Researcher: The starting design is an 82-residue minibinder against a Uri superfamily endonuclease from Salisediminibacterium halotolerans.

Target: MEQANSTLYVVWLYVSQEKQITIGKKGTFSFPKGHYLYIGSAKRGLSQRLQRHYRLNKKKRWHIDYFRENASWRHSWVFQEASGECALQKYTADLLKGEYPVPSLGSSDCRCPAHLIKVPEMSKTKGDLLSRFWHENTFT

Starting design: DDDDEEEDVELFKLLASAFASLFGVEVTEAEIRAYARAKRAAARLTPEEAERRFQASLERFKNLKKRGGRGYSLDPPYRVDQ

The predicted pose of the binder on its target:
């Protein structure tokens, strides 16, 4: 029932220009212009959780909140899956050759590098690399 | 800005297809076009309209679970500060 039954989500955020953002007590990090994915889970209250992530006017409680207020929301995906958020993080990061602007953000209770993933610049990833992975439909 | 919109739609197609494939759900061209339209219209939604759309997306997700579906894309959620 516990983590195996959590609802997973991916939140797609965008930074319109390079920014330096202080993330609580973790320090100040550079965030290039572009697209970012944040991966999380909720055992209960998925609607309230996603609404809180979306809302800008709030007391910051999680490290992601400092990034959220500096980014615009593009979309979110919701999944019912037993493998957990760390498996989804690994799949997503490996697929996109993603980078981690803030080490350990969102992964304090797991071994993942971070749950905030920078999608590589689209001019580099839009072409044959990403198309090759998806045109062949070789997801195994 | 127009370039940003095209990039958003292309990235949405890529990401949505990737997540759909992982969880046994297919993304239709209609859903991709609906995302593009919703993004353009999002700044015009009242808070009530945005909430209704968000709740409808959650209801669609529940129905996918009843039919054995695994994942689902949400419309842009309720917006407070656009």
């Amino acid at each position: 029932m516990e983590q195996a039954n959590s609802t997973l989500y991916v939140v797609w955020l965008y930074v319109s220009q390079e920014k330096q953002i202080t993330i609580g007590k973790k320090g100040t990090f550079s965030f290039p212009k572009g697209h970012y994915l944040y991966i999380g889970s909720a055992k209960r209250g998925l609607s309230q959780r996603l609404q809180r992530h979306y809302r800008l006017n709030k007391k910051k409680r999680w490290h992601i909140d400092y990034f959220r207020e500096n980014a615009s929301w593009r979309h979110s995906w919701v999944f019912q899956e037993a493998s957990g958020e760390c498996a989804l993080q690994k799949y997503t990061a490996d697929l996109l050759k993603g980078e981690y602007p803030v080490p350990s953000l969102g992964s304090s209770d797991c071994r993942c590098p971070a749950h905030l993933i920078k999608v590589p610049e689209m001019s580099k990833t839009k072409g044959d690399l990403l198309s090759r992975f998806w045109h062949e439909n070789t997801f195994t | 800005d127009d370039d940003d919109e095209e990039e958003d739609v292309e990235l949405f197609k890529l990401l949505a297809s990737a997540f759909a494939s992982l969880f046994g759900v297919e993304v239709t061209e209609a859903e991709i076009r609906a995302y593009a339209r919703a993004k353009r219209a999002a700044a015009r939604l009242t808070p009530e309209e945005a909430e209704r759309r968000f709740q409808a997306s959650l209801e669609r997700f529940k129905n996918l679970k009843k039919r054995g579906g695994r994942g689902y894309s949400l419309d842009p959620p309720y917006r407070v500060d656009q």

How does it sit?

Modeller: All structures and binding outcomes here are computed, not measured. The binder's first helix lays Leu11, Phe12, Leu15 and Phe19 across a hydrophobic face around target Trp12 and Trp77. Its third helix meets target Leu46, Leu50 and Gln51, while its strand pairs with the backbone of target Ser76 and Val78. Each round is compared with the baseline, the best design so far.

Researcher: What does Leu22→Arg do? The leucine rests against target Tyr91.

Modeller: It scores level with the baseline and is not kept. Arginine still touches Tyr91, so its long aliphatic stem probably substitutes for leucine.

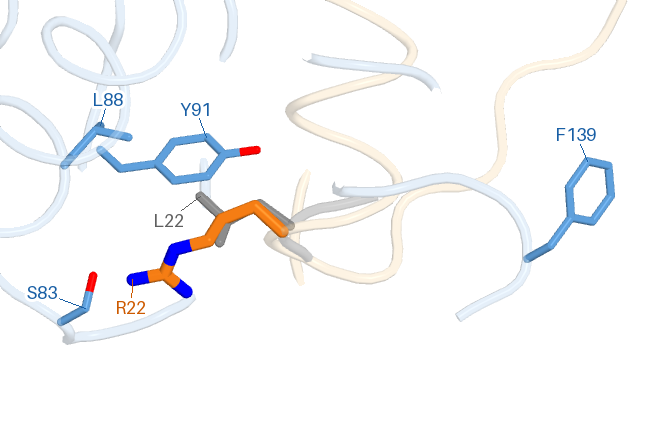
Leu22→Arg, old side chain gray and new orange, with target Ser83, Leu88, Tyr91 and Phe139 in blue. Here and below, any dashes link polar atoms that lie close in one sampled model; the description keeps to bonds found in a majority of the models.

Researcher: And Phe12→Ala, where the ring sits among target Trp12, His75 and Trp77?

Modeller: That is predicted to bind far more weakly, and no reliable pose emerges. A methyl group presumably cannot fill this aromatic cluster.

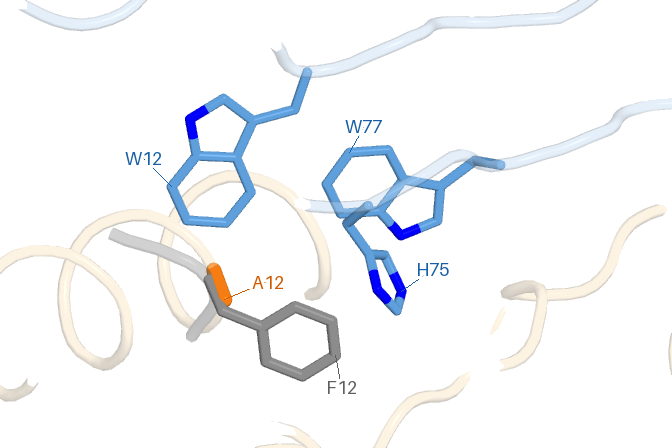
Phe12→Ala with target Trp12, His75 and Trp77.

Researcher: Binder Phe19 contacts target Val10, Trp77, Phe79 and Leu88. What about Phe19→Ala?

Modeller: It underperforms in silico. Alanine makes no lasting contact, and binder Ala18 loses its hydrogen bond to target Tyr91. The ring's bulk likely helps seat the helix.

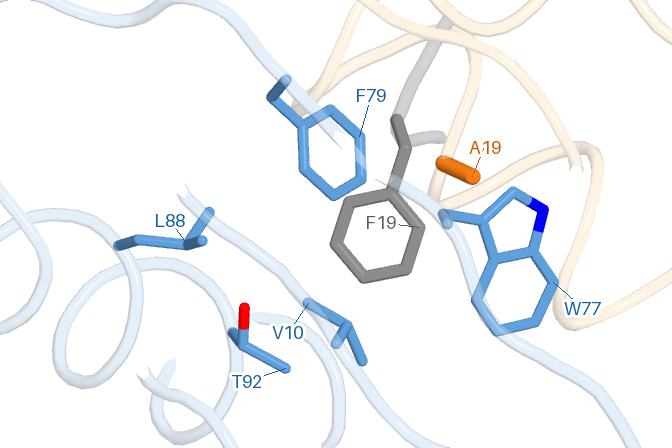
Phe19→Ala with target Val10, Trp77, Phe79 and Leu88.

Researcher: How does Glu10→Asp fare? The glutamate lies along target Lys126 and forms a salt bridge with it.

Modeller: Predicted binding is about unchanged, so glutamate stays. Aspartate loses the packing but keeps the bridge, suggesting that length matters little here.

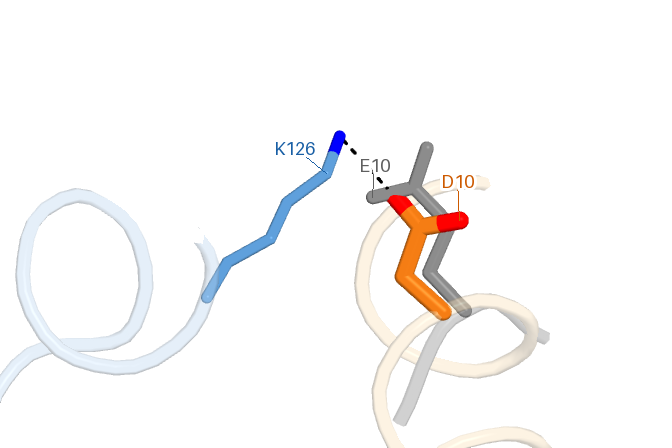
Glu10→Asp with target Lys126.

Researcher: And Glu51→Asp, in the third helix, where glutamate hydrogen-bonds to target Gln51?

Modeller: It roughly ties with the baseline, which stands. The shorter carboxylate makes the same bond, which may explain the tie.

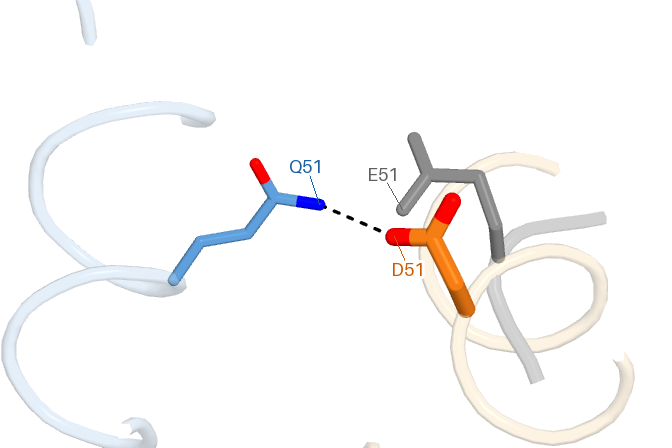
Glu51→Asp with target Gln51.

Researcher: Further along that helix, Phe61 touches target Thr7, Val78 and Phe79. What does Phe61→Tyr do?

Modeller: It is expected to be a stronger binder and becomes the baseline. Tyrosine lies against target Leu46 and Val78 and hydrogen-bonds to Gln80, while binder Ser21 gains a bond to target Tyr91. The hydroxyl plausibly adds a polar contact while the ring still covers hydrophobic surface.

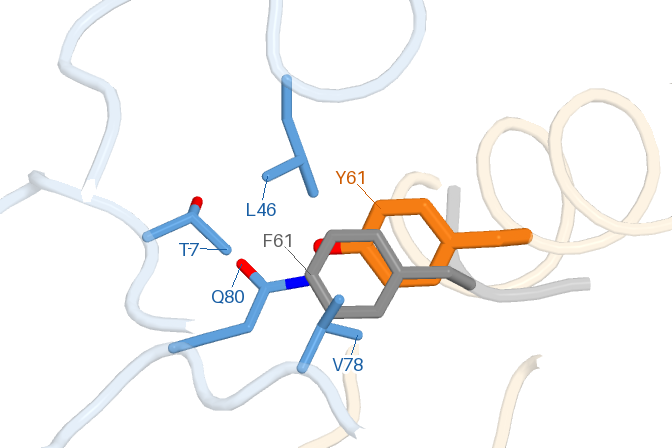
Phe61→Tyr with target Thr7, Leu46, Val78 and Gln80, the old binder overlaid on the new pose.

Researcher: What about Arg79→Gln, at a loop position without stable target contact?

Modeller: It scores about the same and is set aside. Glutamine hydrogen-bonds to target Arg68, but such a bond may merely replace one with water.

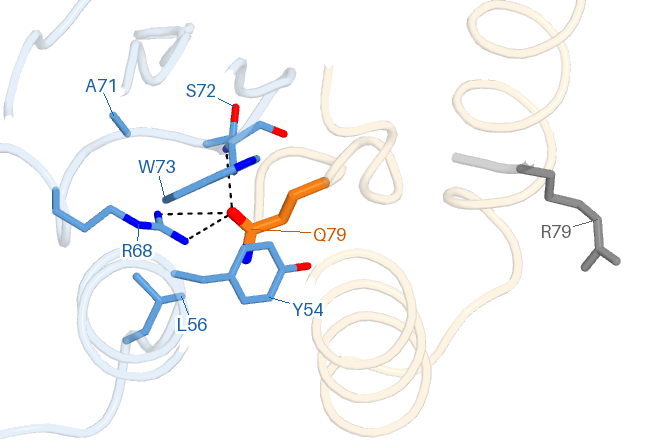
Arg79→Gln, overlaid on the new pose, with target Tyr54, Arg68 and Trp73.

Researcher: In the same loop, Asp75 hydrogen-bonds to target Trp73 and touches His75. And Asp75→Ala?

Modeller: The prediction hardly moves, and aspartate stays. Alanine only grazes target His75 and Ser76, and binder Arg70, Ser73 and Leu74 lose polar contacts. The contacts do not explain why this costs so little.

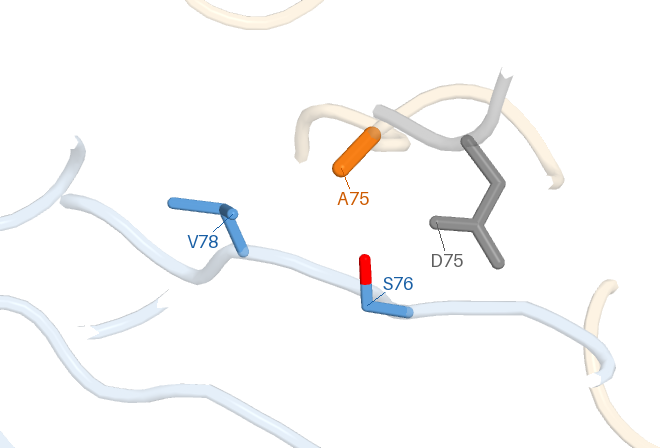
Asp75→Ala, overlaid on the new pose, with target Ser76 and Val78.

Researcher: Lys39, in the binder's second helix, sits near the similarly positive target Arg74. How does Lys39→Trp fare?

Modeller: It scores below the baseline. Tryptophan contacts target Trp12, Arg74 and His75 and bonds to the Arg74 backbone, but binder Tyr35 loses its contact with His75. The large ring may disturb its neighbours more than it contributes.

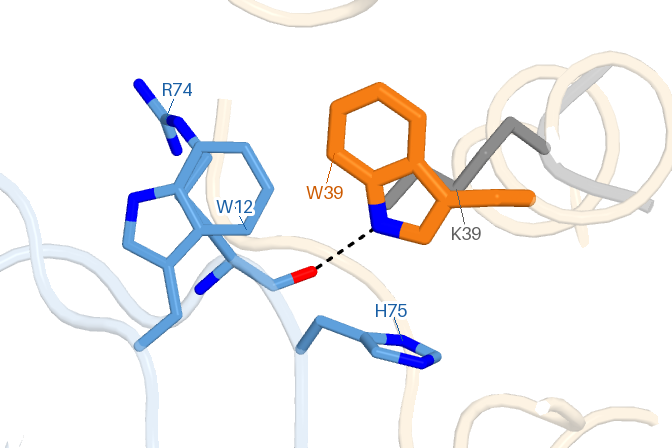
Lys39→Trp, overlaid on the new pose, with target Trp12, Arg74 and His75.

Researcher: And Ala16→Lys, in the first helix, where alanine just brushes target Trp77?

Modeller: A much weaker binder is expected. Lysine also scarcely meets Trp77, while binder Asp8 loses contact with target Trp12, and binder Ser21 with target Tyr91. Possibly a long, charged side chain fits poorly beside the hydrophobic face, though the contacts do not account for so large a drop.

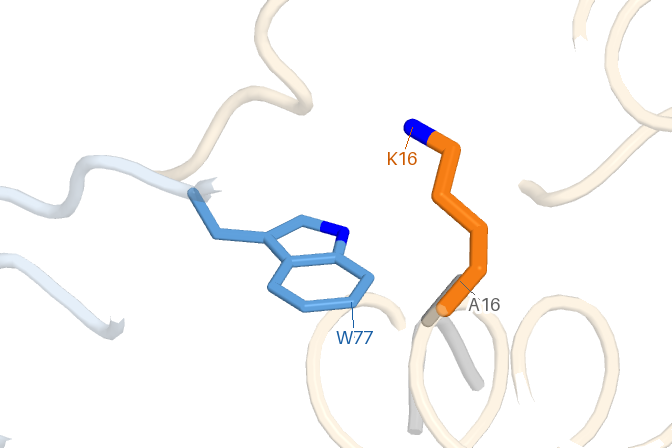
Ala16→Lys with target Trp77.

Researcher: Near that helix's start, Glu7 leans on target Met122. What does Glu7→Asn do?

Modeller: It outperforms the baseline in silico and is carried forward with Tyr61. Asparagine has no persistent target contact, but binder Gln55 now packs against target Gln51, and binder Leu74 regains a backbone hydrogen bond to target His75. Removing a charge from this very acidic stretch might help indirectly.

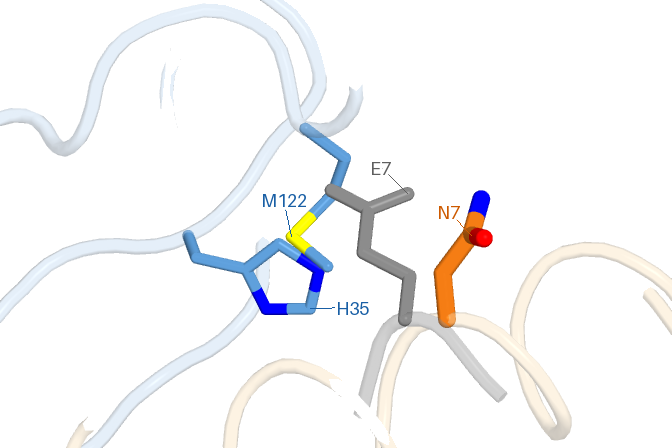
Glu7→Asn with target His35 and Met122.

Researcher: What about Asp81→Pro, in the binder's tail, with no settled target contact?

Modeller: Binding is predicted to be weaker. Proline finds no partner either, so the contacts offer no clear cause, though it may restrict the backbone unfavorably.

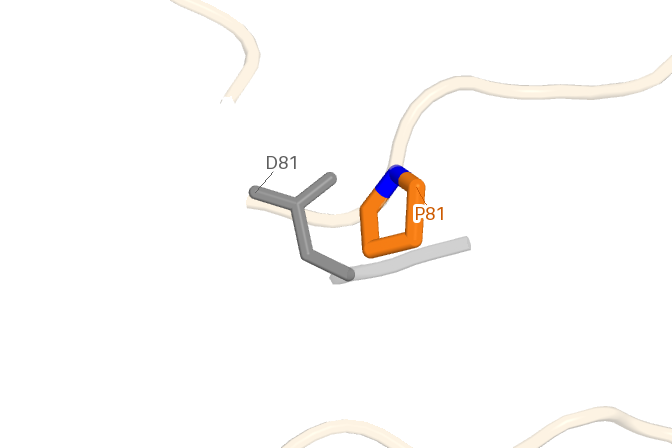
Asp81→Pro, with no target residue close enough to draw.

Researcher: And Arg79→Gln on this baseline, where the arginine still lacks a regular target partner?

Modeller: This time it underperforms in silico. Glutamine bonds to target Arg68 and pairs backbones with target Trp73, while binder Tyr72 loses its packing against target Val78. The loop's new contacts bring no benefit in either round, and here may come at the strand's expense.

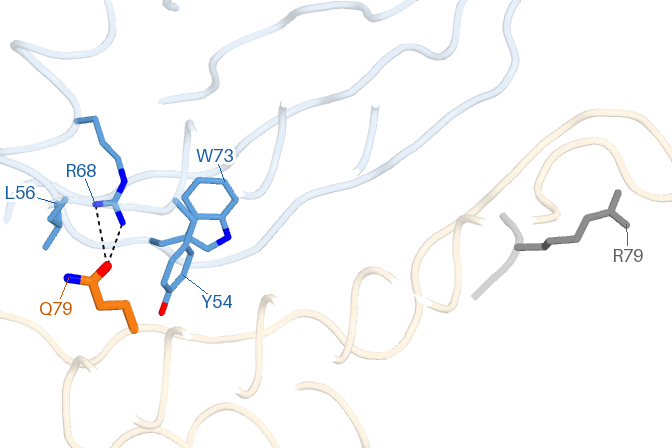
Arg79→Gln, overlaid on the new pose, with target Tyr54, Leu56, Arg68 and Trp73.

Researcher: How does Thr28→Ser fare, in a loop away from the target?

Modeller: It scores below the baseline. Serine also stays clear of the target, and the unchanged contacts leave the result unexplained.

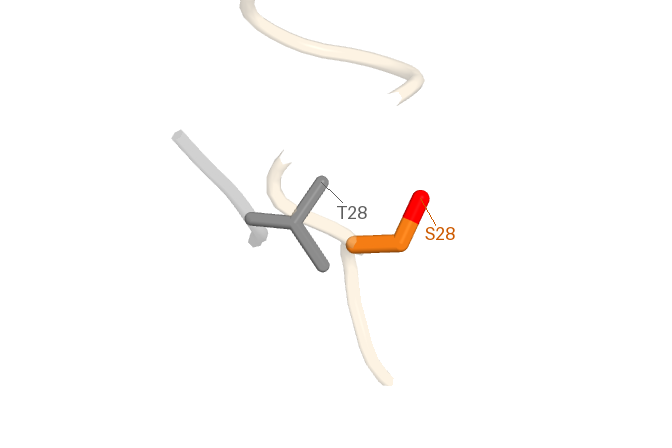
Thr28→Ser, with no target residue close enough to draw.

Researcher: In the binder's strand, Leu74 touches target Ser76 and Val78, and its backbone bonds to target His75 and Ser76. What does Leu74→Met do?

Modeller: It is predicted to bind more weakly. Methionine only skims target Trp77 and Val78, and binder Arg70 loses its backbone pairing with target Gln80. Branched leucine probably holds the strand in place better than flexible methionine.

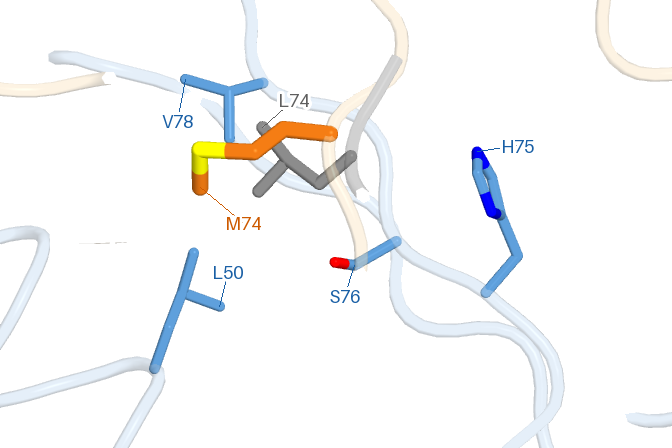
Leu74→Met with target Leu50, His75, Ser76 and Val78.

Researcher: And Leu11→Phe, where the leucine nestles among target Trp12, His35 and Met122?

Modeller: This replacement is expected to give a weaker binder. Phenylalanine keeps those partners and adds target Val119, but binder Leu15 loses target Leu96. The extra bulk may nudge the helix out of position.

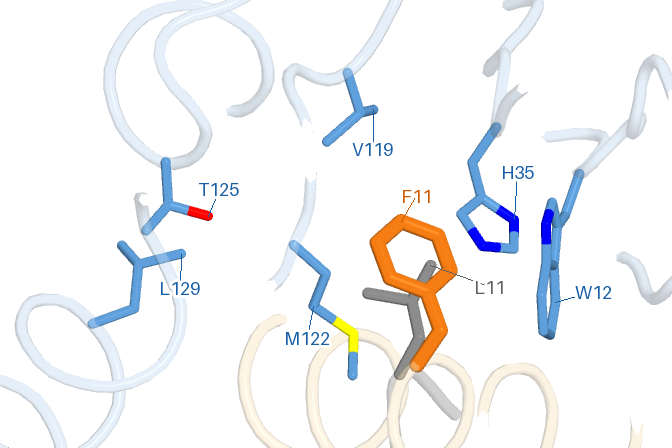
Leu11→Phe with target Trp12, His35, Val119 and Met122.

Researcher: Which design comes out best overall?

Modeller: The one carrying Phe61→Tyr and Glu7→Asn. It scores far above the start, with a confidently predicted interface.

Final design: DDDDEENDVELFKLLASAFASLFGVEVTEAEIRAYARAKRAAARLTPEEAERRFQASLERYKNLKKRGGRGYSLDPPYRVDQ

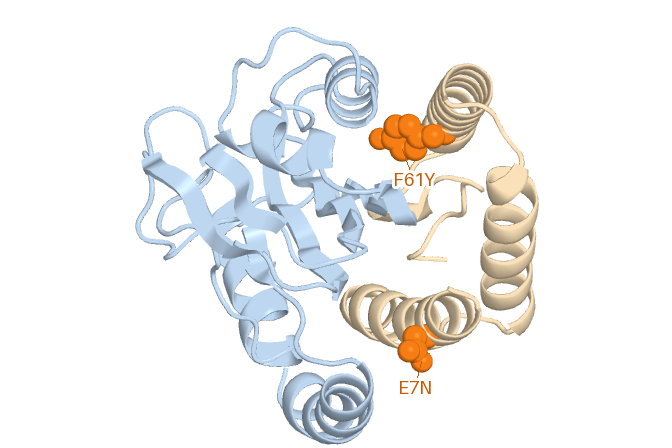
The final complex, target pale blue and binder pale orange, with the Asn7 and Tyr61 side chains as orange spheres.

Researcher: What does this target want from a binder?

Modeller: The predictions favor a hydrophobic helix face over target Trp12 and Trp77, with large rings at binder positions 12 and 19 and leucine at 11. Binder Leu15 shares that face but is untested. They also favor a strand paired with target Ser76 and Val78, with leucine at binder position 74.

Tyrosine is preferred at binder position 61, although its bond to target Gln80 is absent from the final model, and asparagine is preferred over glutamate at 7. Binder positions 10 and 51 tolerate a shorter acid, 22 arginine and 75 alanine.

The predictions argue against alanine at binder positions 12 or 19, lysine at 16, phenylalanine at 11, tryptophan at 39 and methionine at 74. Even the loops call for care, with serine at 28, proline at 81 and, on the final baseline, glutamine at 79 all disfavored. Preserving the fit of the helix and strand appears to matter more than adding contacts.